Mutating a helical minibinder against a Bacillus core-binding domain

The starting design was an 86-residue helical minibinder with no confidently predicted position on its target, a core-binding (CB) domain-containing protein from Bacillus. Nothing was tested in the laboratory, and all structures and binding outcomes were computed.

Target sequence: MIDLEYILGKAKLDLKNDITFKDMAAEWLDVYSNTDRKKISTVRVRKHEIGHLNTFFGYRKLKDITKKKMYQDAITSLKVDKKLSENTISGIHGTARMIFKRALEQDLIFVDPSVGLLICQKIRKQSKKSKMKK

Starting binder: MSEEEYGLELLRDLIEDVREDPERSEGAESLAQMVLDYYGDYFDEEGRRAFEAFINGEAESQEEKDEFLELLEDLYDEVERRRRRQ

Computed backbone of the complex, before any changes:
Amino acid sequence: MIDLEYILGKAKLDLKNDITFKDMAAEWLDVYSNTDRKKISTVRVRKHEIGHLNTFFGYRKLKDITKKKMYQDAITSLKVDKKLSENTISGIHGTARMIFKRALEQDLIFVDPSVGLLICQKIRKQSKKSKMKK
Amino acid sequence: MSEEEYGLELLRDLIEDVREDPERSEGAESLAQMVLDYYGDYFDEEGRRAFEAFINGEAESQEEKDEFLELLEDLYDEVERRRRRQ
Repeated sequence: MIDLEYILGKAKLDLKNDITFKDMAAEWLDVYSNTDRKKISTVRVRKHEIGHLNTFFGYRKLKDITKKKMYQDAITSLKVDKKLSENTISGIHGTARMIFKRALEQDLIFVDPSVGLLICQKIRKQSKKSKMKK
Repeated sequence: MSEEEYGLELLRDLIEDVREDPERSEGAESLAQMVLDYYGDYFDEEGRRAFEAFINGEAESQEEKDEFLELLEDLYDEVERRRRRQ
């Protein structure tokens, strides 16, 4: 049993050496959607967030997405060029964090390029929702 | 995938969530924000306020939901019409 898991782990690493961001994100989404009975609307949000990330990194090999500046420039482009709201960008960043964390845990990358980037939070929406739920 | 194709998929997902969710979810509100981000320039001020009300968890009556759904369907048709013109 242990020997089989070791062998499969090595083969998986070798086969994933050239994995793209798009492929990693698709694998992550499949696992995410099957964990903890996520609502369809939540999975749809993650899907569309990945769509935005794929416009910057989709065809890049995961191992080549290593610099914080590359990631930071993509986030800046979402705000400046695509004019997305801070709430939308915060969601995109959170999903990117989960994808890169999984890649790091699988030894597909050595540095998570999304670590340390600060995104505005939607504080007022949370307060309003509490108020309306009397 | 082209931007129009992405936008149509986003709209379809939001329309389906609004039709099928008797209680509004945070997912549907997030999808609505994405629609507003992507297509905000398609709306006059009245349309923008309807989206903002939905996003903020307001407009909970069935009449208000039906009006929002009609707005979404109209947007879908306009986006599809413009896509055909290229």

Each step mutated the current lead, initially this design, and was compared with it. Mutated residues always belong to the binder.

1. Asp37 to Ala in helix 2 came with Asn56 to Leu in helix 3. Neither original residue had a reliable partner. Predicted affinity stood below that of the current lead. The binder remained without a settled position, so contacts offered no explanation.

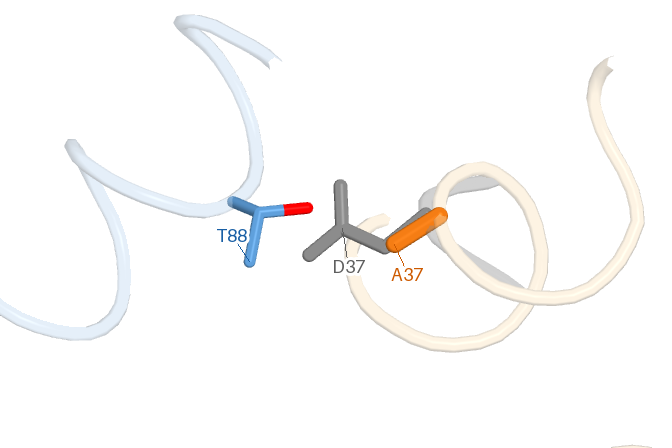
Asp37 to Ala near target Thr88, with the old binder laid onto the new pose; close-ups show old side chains gray, new ones orange and target residues blue. Each close-up shows one of several predicted models, with close polar atoms joined by dashes; a bond that most other predictions lack is treated as absent in the text.

2. Asp17 to Glu in helix 1 and Asp37 to Glu lengthened two acids with no established contacts. The computed result was a loss in binding. Charge was conserved, but the placement stayed too uncertain to interpret.

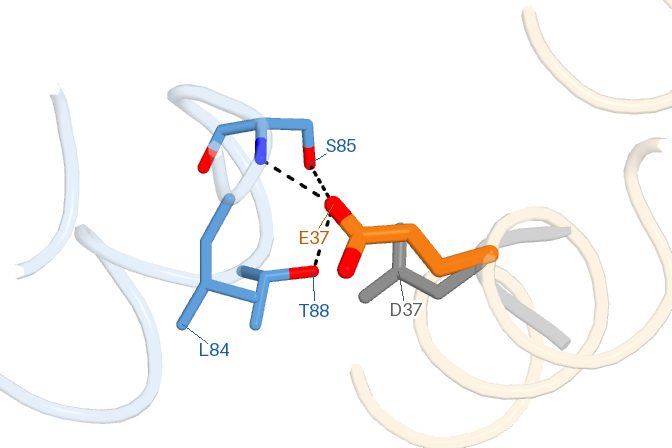
Asp37 to Glu with target Leu84, Ser85 and Thr88, the old binder laid onto the new pose.

3. Leu10 to Met, Leu31 to Val and Gln33 to Leu altered helices 1 and 2, again at residues without known partners. According to the prediction, they made the binder worse at holding the target. No dependable interface emerged to show why.

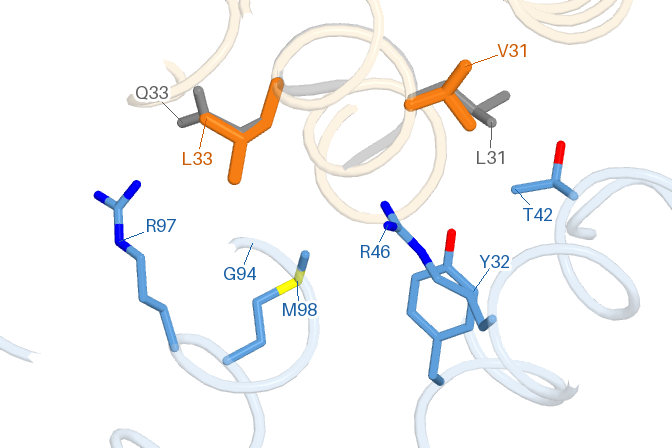
Leu31 to Val and Gln33 to Leu with target Thr42, Arg46 and Arg97 among others, the old binder laid onto the new pose.

4. Glu9 to Asp shortened a helix 1 acid, and Asp37 to Tyr swapped another acid for a ring. Neither had assignable contacts beforehand. The variant was predicted to be less able to bind. Its position was also unresolved, and the starting design remained the lead.

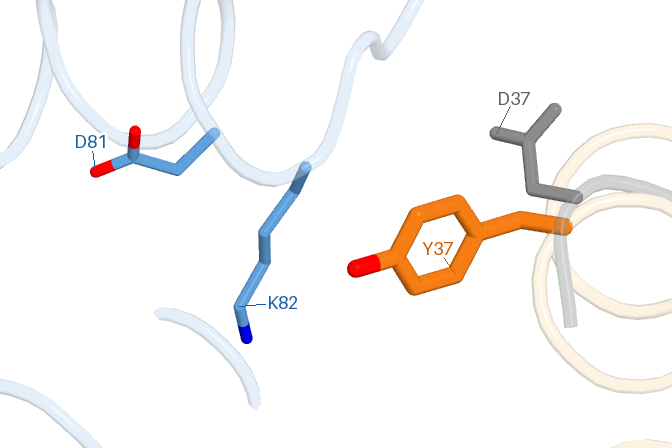
Asp37 to Tyr with target Asp81 and Lys82, the old binder laid onto the new pose.

5. Leu10 to Val and Leu36 to Phe replaced two leucines, in helices 1 and 2, with no defined target contacts. In the model, this variant performed far better and became the current lead. The binder now had a definite position, with Val10 against target His48. Phe36 made no persistent contact, though it may have influenced the binder's own packing. The two contributions could not be separated.

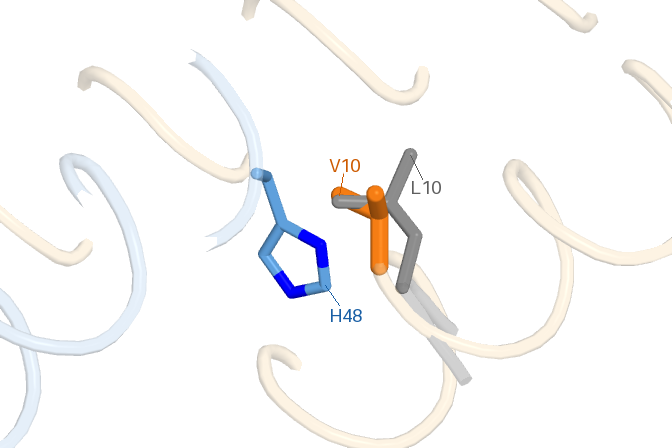
Leu10 to Val beside target His48.

6. Tyr6 to Met was paired with Ser30 to Arg. Tyr6, in helix 1, had hydrogen-bonded to the backbone of target His48 and packed against His48, Gly51 and His52; Ser30, in helix 2, had rested on target Val45. The binder was predicted to grip far better, and both mutations were carried forward. Met6 lay across target Gly51, His52 and Thr55. Arg30 kept the Val45 contact and formed a salt bridge with target Glu49, despite the like charge of target Arg46 nearby. Flexible packing and the new charge pair plausibly outweighed the lost hydrogen bond and binder Gln33's lost packing on target Asn87.

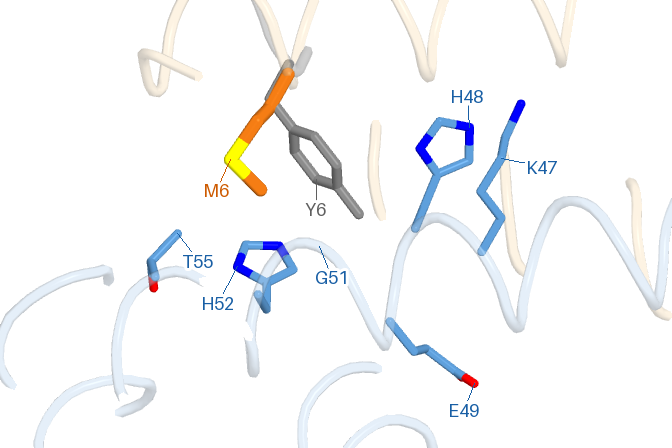
Tyr6 to Met with target Lys47, His48, Glu49, Gly51, His52 and Thr55.

7. Met1 to Gln at the N-terminus joined Ala28 to His and Glu29 to Met in helix 2. Only Ala28 had reached the target, grazing Ser41. Predicted affinity rose above that of the current lead, and all three were kept. His28 likewise only brushed Ser41 and the others stayed clear, so contacts did not explain the gain.

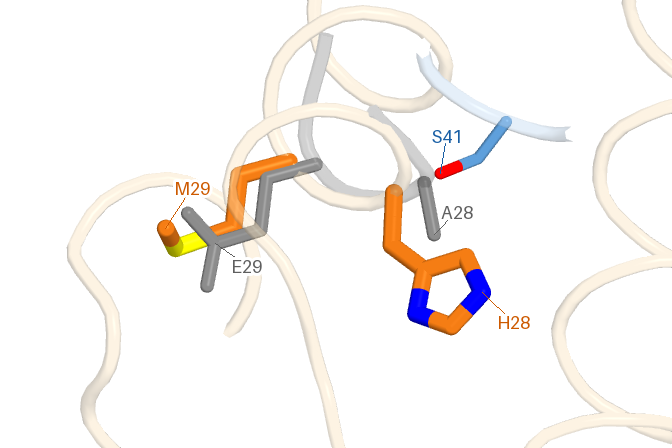
Ala28 to His and Glu29 to Met with target Ser41.

8. Glu9 to Pro accompanied Tyr38 to Phe. Glu9 had packed on target His48, while Tyr38, in helix 2, had hydrogen-bonded to target His52 and packed against it and Leu84. The modelled result was a loss relative to the current lead. Pro9 scarcely reached His48, Phe38 kept only the His52 packing, and binder Met34 traded target His48 for Val45. Removing the hydroxyl and putting proline in a helix were both plausible costs.

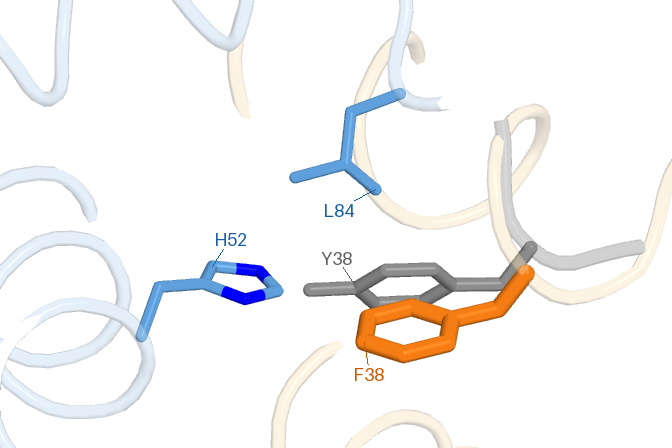
Tyr38 to Phe with target His52 and Leu84.

9. Gly27 to Asp, Gln33 to Glu and Tyr38 to His all fell in helix 2. On the target, Gly27 had skimmed Ser41, Thr42 and Val45; Gln33 had skimmed Ser85, Asn87 and Thr88; and Tyr38 had held His52 and Leu84. The prediction made the binder about as good at holding the target, and the lead was unchanged. Asp27 hydrogen-bonded to Ser41 and Thr42, and Glu33 to Ser85 and Asn87. However, His38 only grazed His52, and three binder links vanished: Asp21 to target Lys39, Ser25 to Ser41 and Arg30 to Glu49. Gains and losses apparently cancelled.

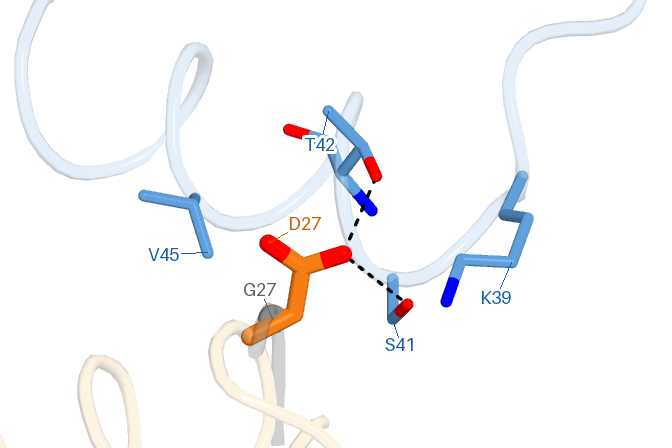
Gly27 to Asp with target Lys39, Ser41, Thr42 and Val45.

10. Met6 to Phe, Gln33 to Thr and Asp37 to Leu came together. Met6 had covered target Gly51, His52 and Thr55, and Gln33 had made glancing contacts. Asp37 had packed on target Leu84 and Ser85 and hydrogen-bonded to Thr88 and to Ser85, including its backbone. The variant was predicted to be far less able to bind. It lost its defined position, perhaps because leucine cannot make those hydrogen bonds or because a rigid ring fitted position 6 poorly.

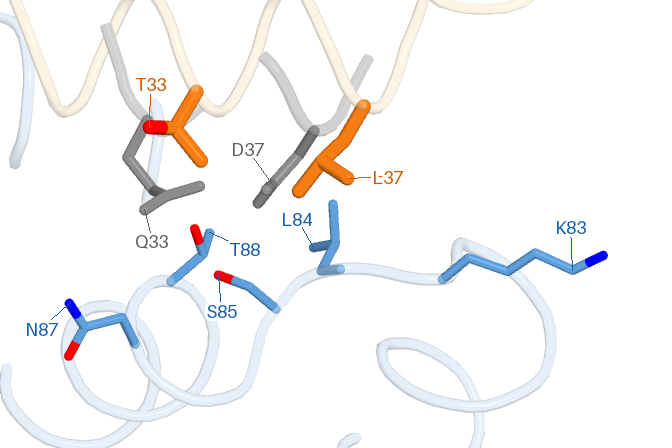
Asp37 to Leu and Gln33 to Thr with target Lys83, Leu84, Ser85, Asn87 and Thr88.

11. Asp17 to Tyr was combined with Gly27 to Gln. Asp17 had packed on target Ser41 and Arg44, forming a salt bridge with the latter; Gly27 had lightly touched target Ser41, Thr42 and Val45. The variant performed far worse in the model. Tyr17 kept the packing and hydrogen-bonded to the backbone of target Ile40, while Gln27 pressed more closely on Gly27's partners. But the salt bridge was gone, binder Asp13 lost its bridge to target Lys47 and its packing on Arg44, and Met6 left target Thr55. The added contacts seemingly could not replace the charge pairs.

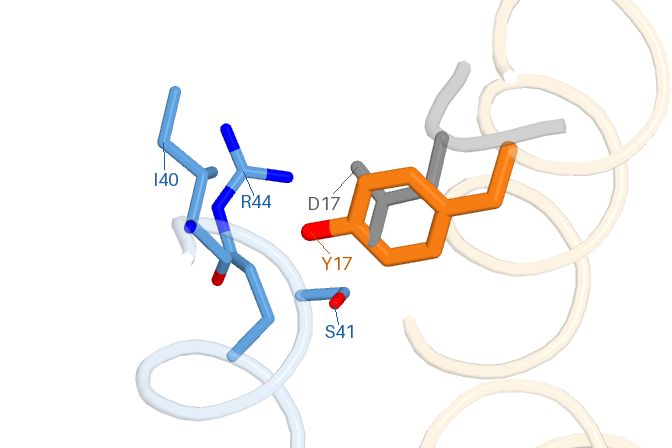
Asp17 to Tyr with target Ile40, Ser41 and Arg44.

12. Glu23 to Leu changed a loop residue with no steady partner, and Tyr38 to Val removed the ring that met target His52 and Leu84. The predicted grip was far worse. Neither new residue engaged the target, binder Asp21 lost target Lys39, and Met34 lost target His48. Valine was probably too short to stand in for tyrosine.

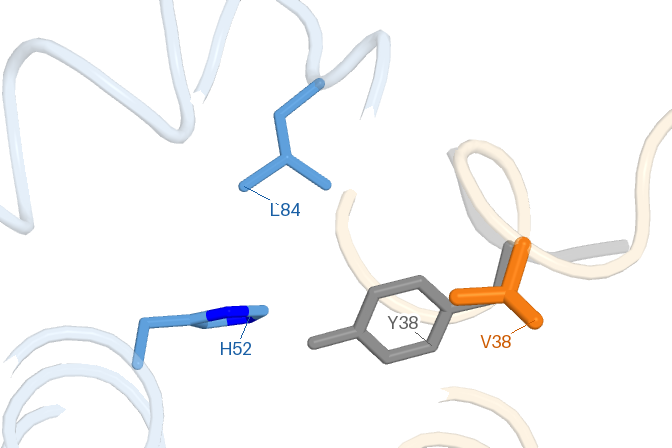
Tyr38 to Val with target His52 and Leu84.

13. Leu31 to Phe came with Asp37 to Gln. Leu31 had packed on target Arg44 and Val45, and Asp37 had hydrogen-bonded to target Ser85 and Thr88. Predicted affinity fell far below that of the current lead. The binder could no longer be placed reliably. Phenylalanine may have crowded the interface, or the longer, neutral glutamine may have missed aspartate's partners.

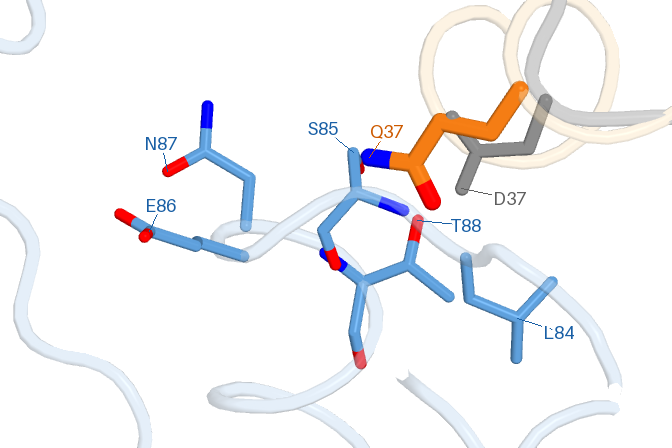
Asp37 to Gln with target Leu84 through Thr88, the variant laid onto the earlier design's pose.

14. Glu3 to Gly in helix 1 and Asp21 to His in the following loop replaced acids paired with target Lys82 and Lys39, respectively. The computed result was weaker binding. Gly3 made no lasting contact, and His21 packed on target Ile40 instead. That packing presumably fell short of the lost salt bridges.

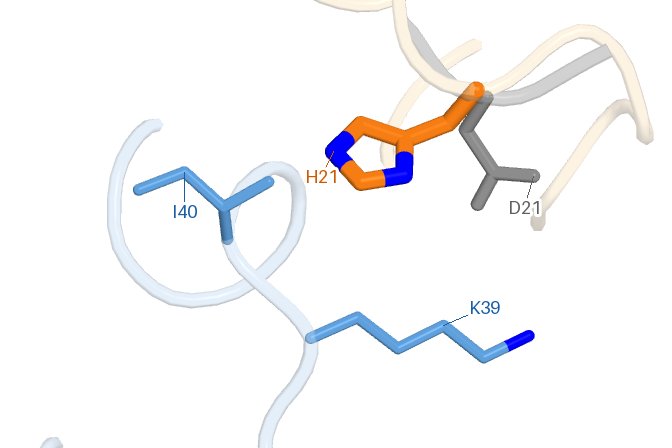
Asp21 to His with target Lys39 and Ile40.

15. Glu3 to Gln and Asp37 to Arg changed the partner of target Lys82 and that of target Ser85 and Thr88. According to the prediction, the binder became far worse at holding the target. Its placement turned uncertain. Removing two acids and adding a long cation probably suited this lysine-bearing region poorly.

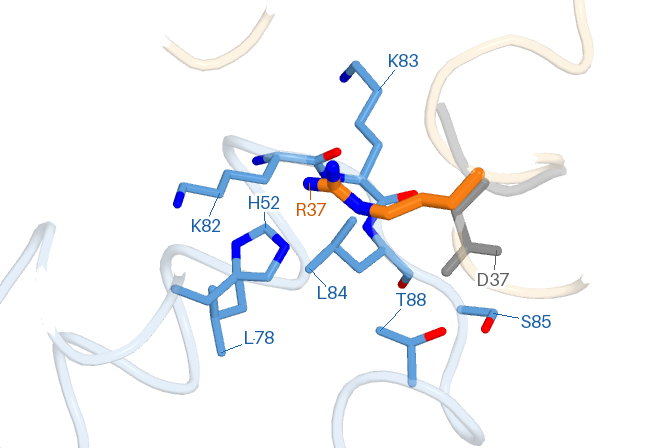
Asp37 to Arg with target Lys82, Ser85, Thr88 and neighbours, the variant laid onto the earlier design's pose.

16. Glu16 to Leu and Asp17 to Glu, in helix 1, came with Gln33 to Met. Both acids had formed salt bridges with target Arg44, and Gln33 had brushed target Ser85, Asn87 and Thr88. The variant was expected to be far less able to bind. Leu16 hardly touched Arg44, Glu17 preserved aspartate's contacts, and Met33 packed on Asn87. The missing bridge may have contributed, but the contacts did not fully explain so large a drop.

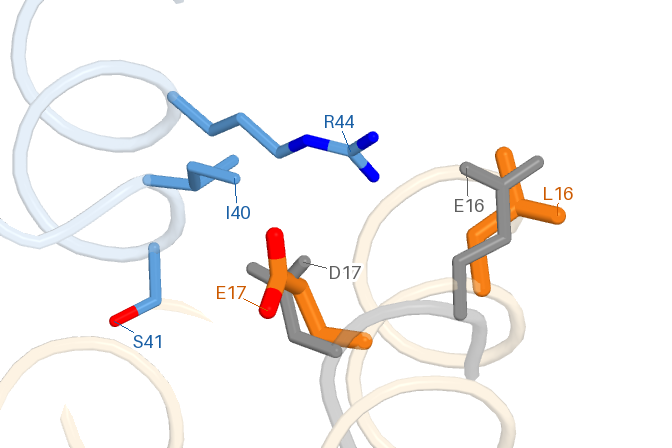
Asp17 to Glu and Glu16 to Leu with target Ile40, Ser41 and Arg44.

The best design came from step 7, with a confidently modelled interface and far better predicted binding than the start. It carried Met1 to Gln, Tyr6 to Met, Leu10 to Val, Ala28 to His, Glu29 to Met, Ser30 to Arg and Leu36 to Phe.

Final binder: QSEEEMGLEVLRDLIEDVREDPERSEGHMRLAQMVFDYYGDYFDEEGRRAFEAFINGEAESQEEKDEFLELLEDLYDEVERRRRRQ

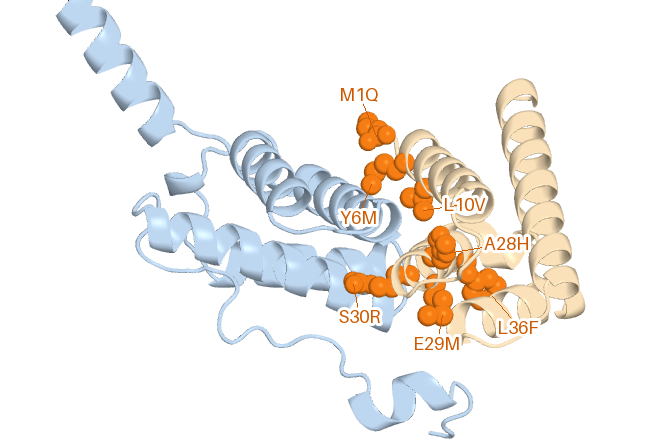
The final complex, with the target pale blue, the binder pale orange and side chains that differ from the start as orange spheres.

No mutation was tested alone, so individual preferences remained inferences. The predictions favored binder acids facing the target's basic residues: Glu3 at Lys82, Asp13 at Arg44 and Lys47, Glu16 and Asp17 at Arg44, and Asp21 at Lys39. Binder Arg30 supplied the opposite charge for target Glu49. Packing came from nonaromatic binder side chains: Met6 over target Gly51, His52 and Thr55, Glu9 and Val10 on His48, Leu31 on Arg44 and Val45, and Met34 on His48 and Glu49. Hydrogen bonds called for a short acid at binder position 37 facing target Ser85 and Thr88, and a tyrosine at 38 facing target His52, with binder Ser25 reaching target Ser41.

The predictions argued most consistently against replacing Asp37, since every variant that did so fared worse. They also discouraged neutralizing the interface acids, trimming Tyr38, and introducing phenylalanine at 6 or 31 or proline at 9. New contacts brought no predicted gain when established ones were lost along the way.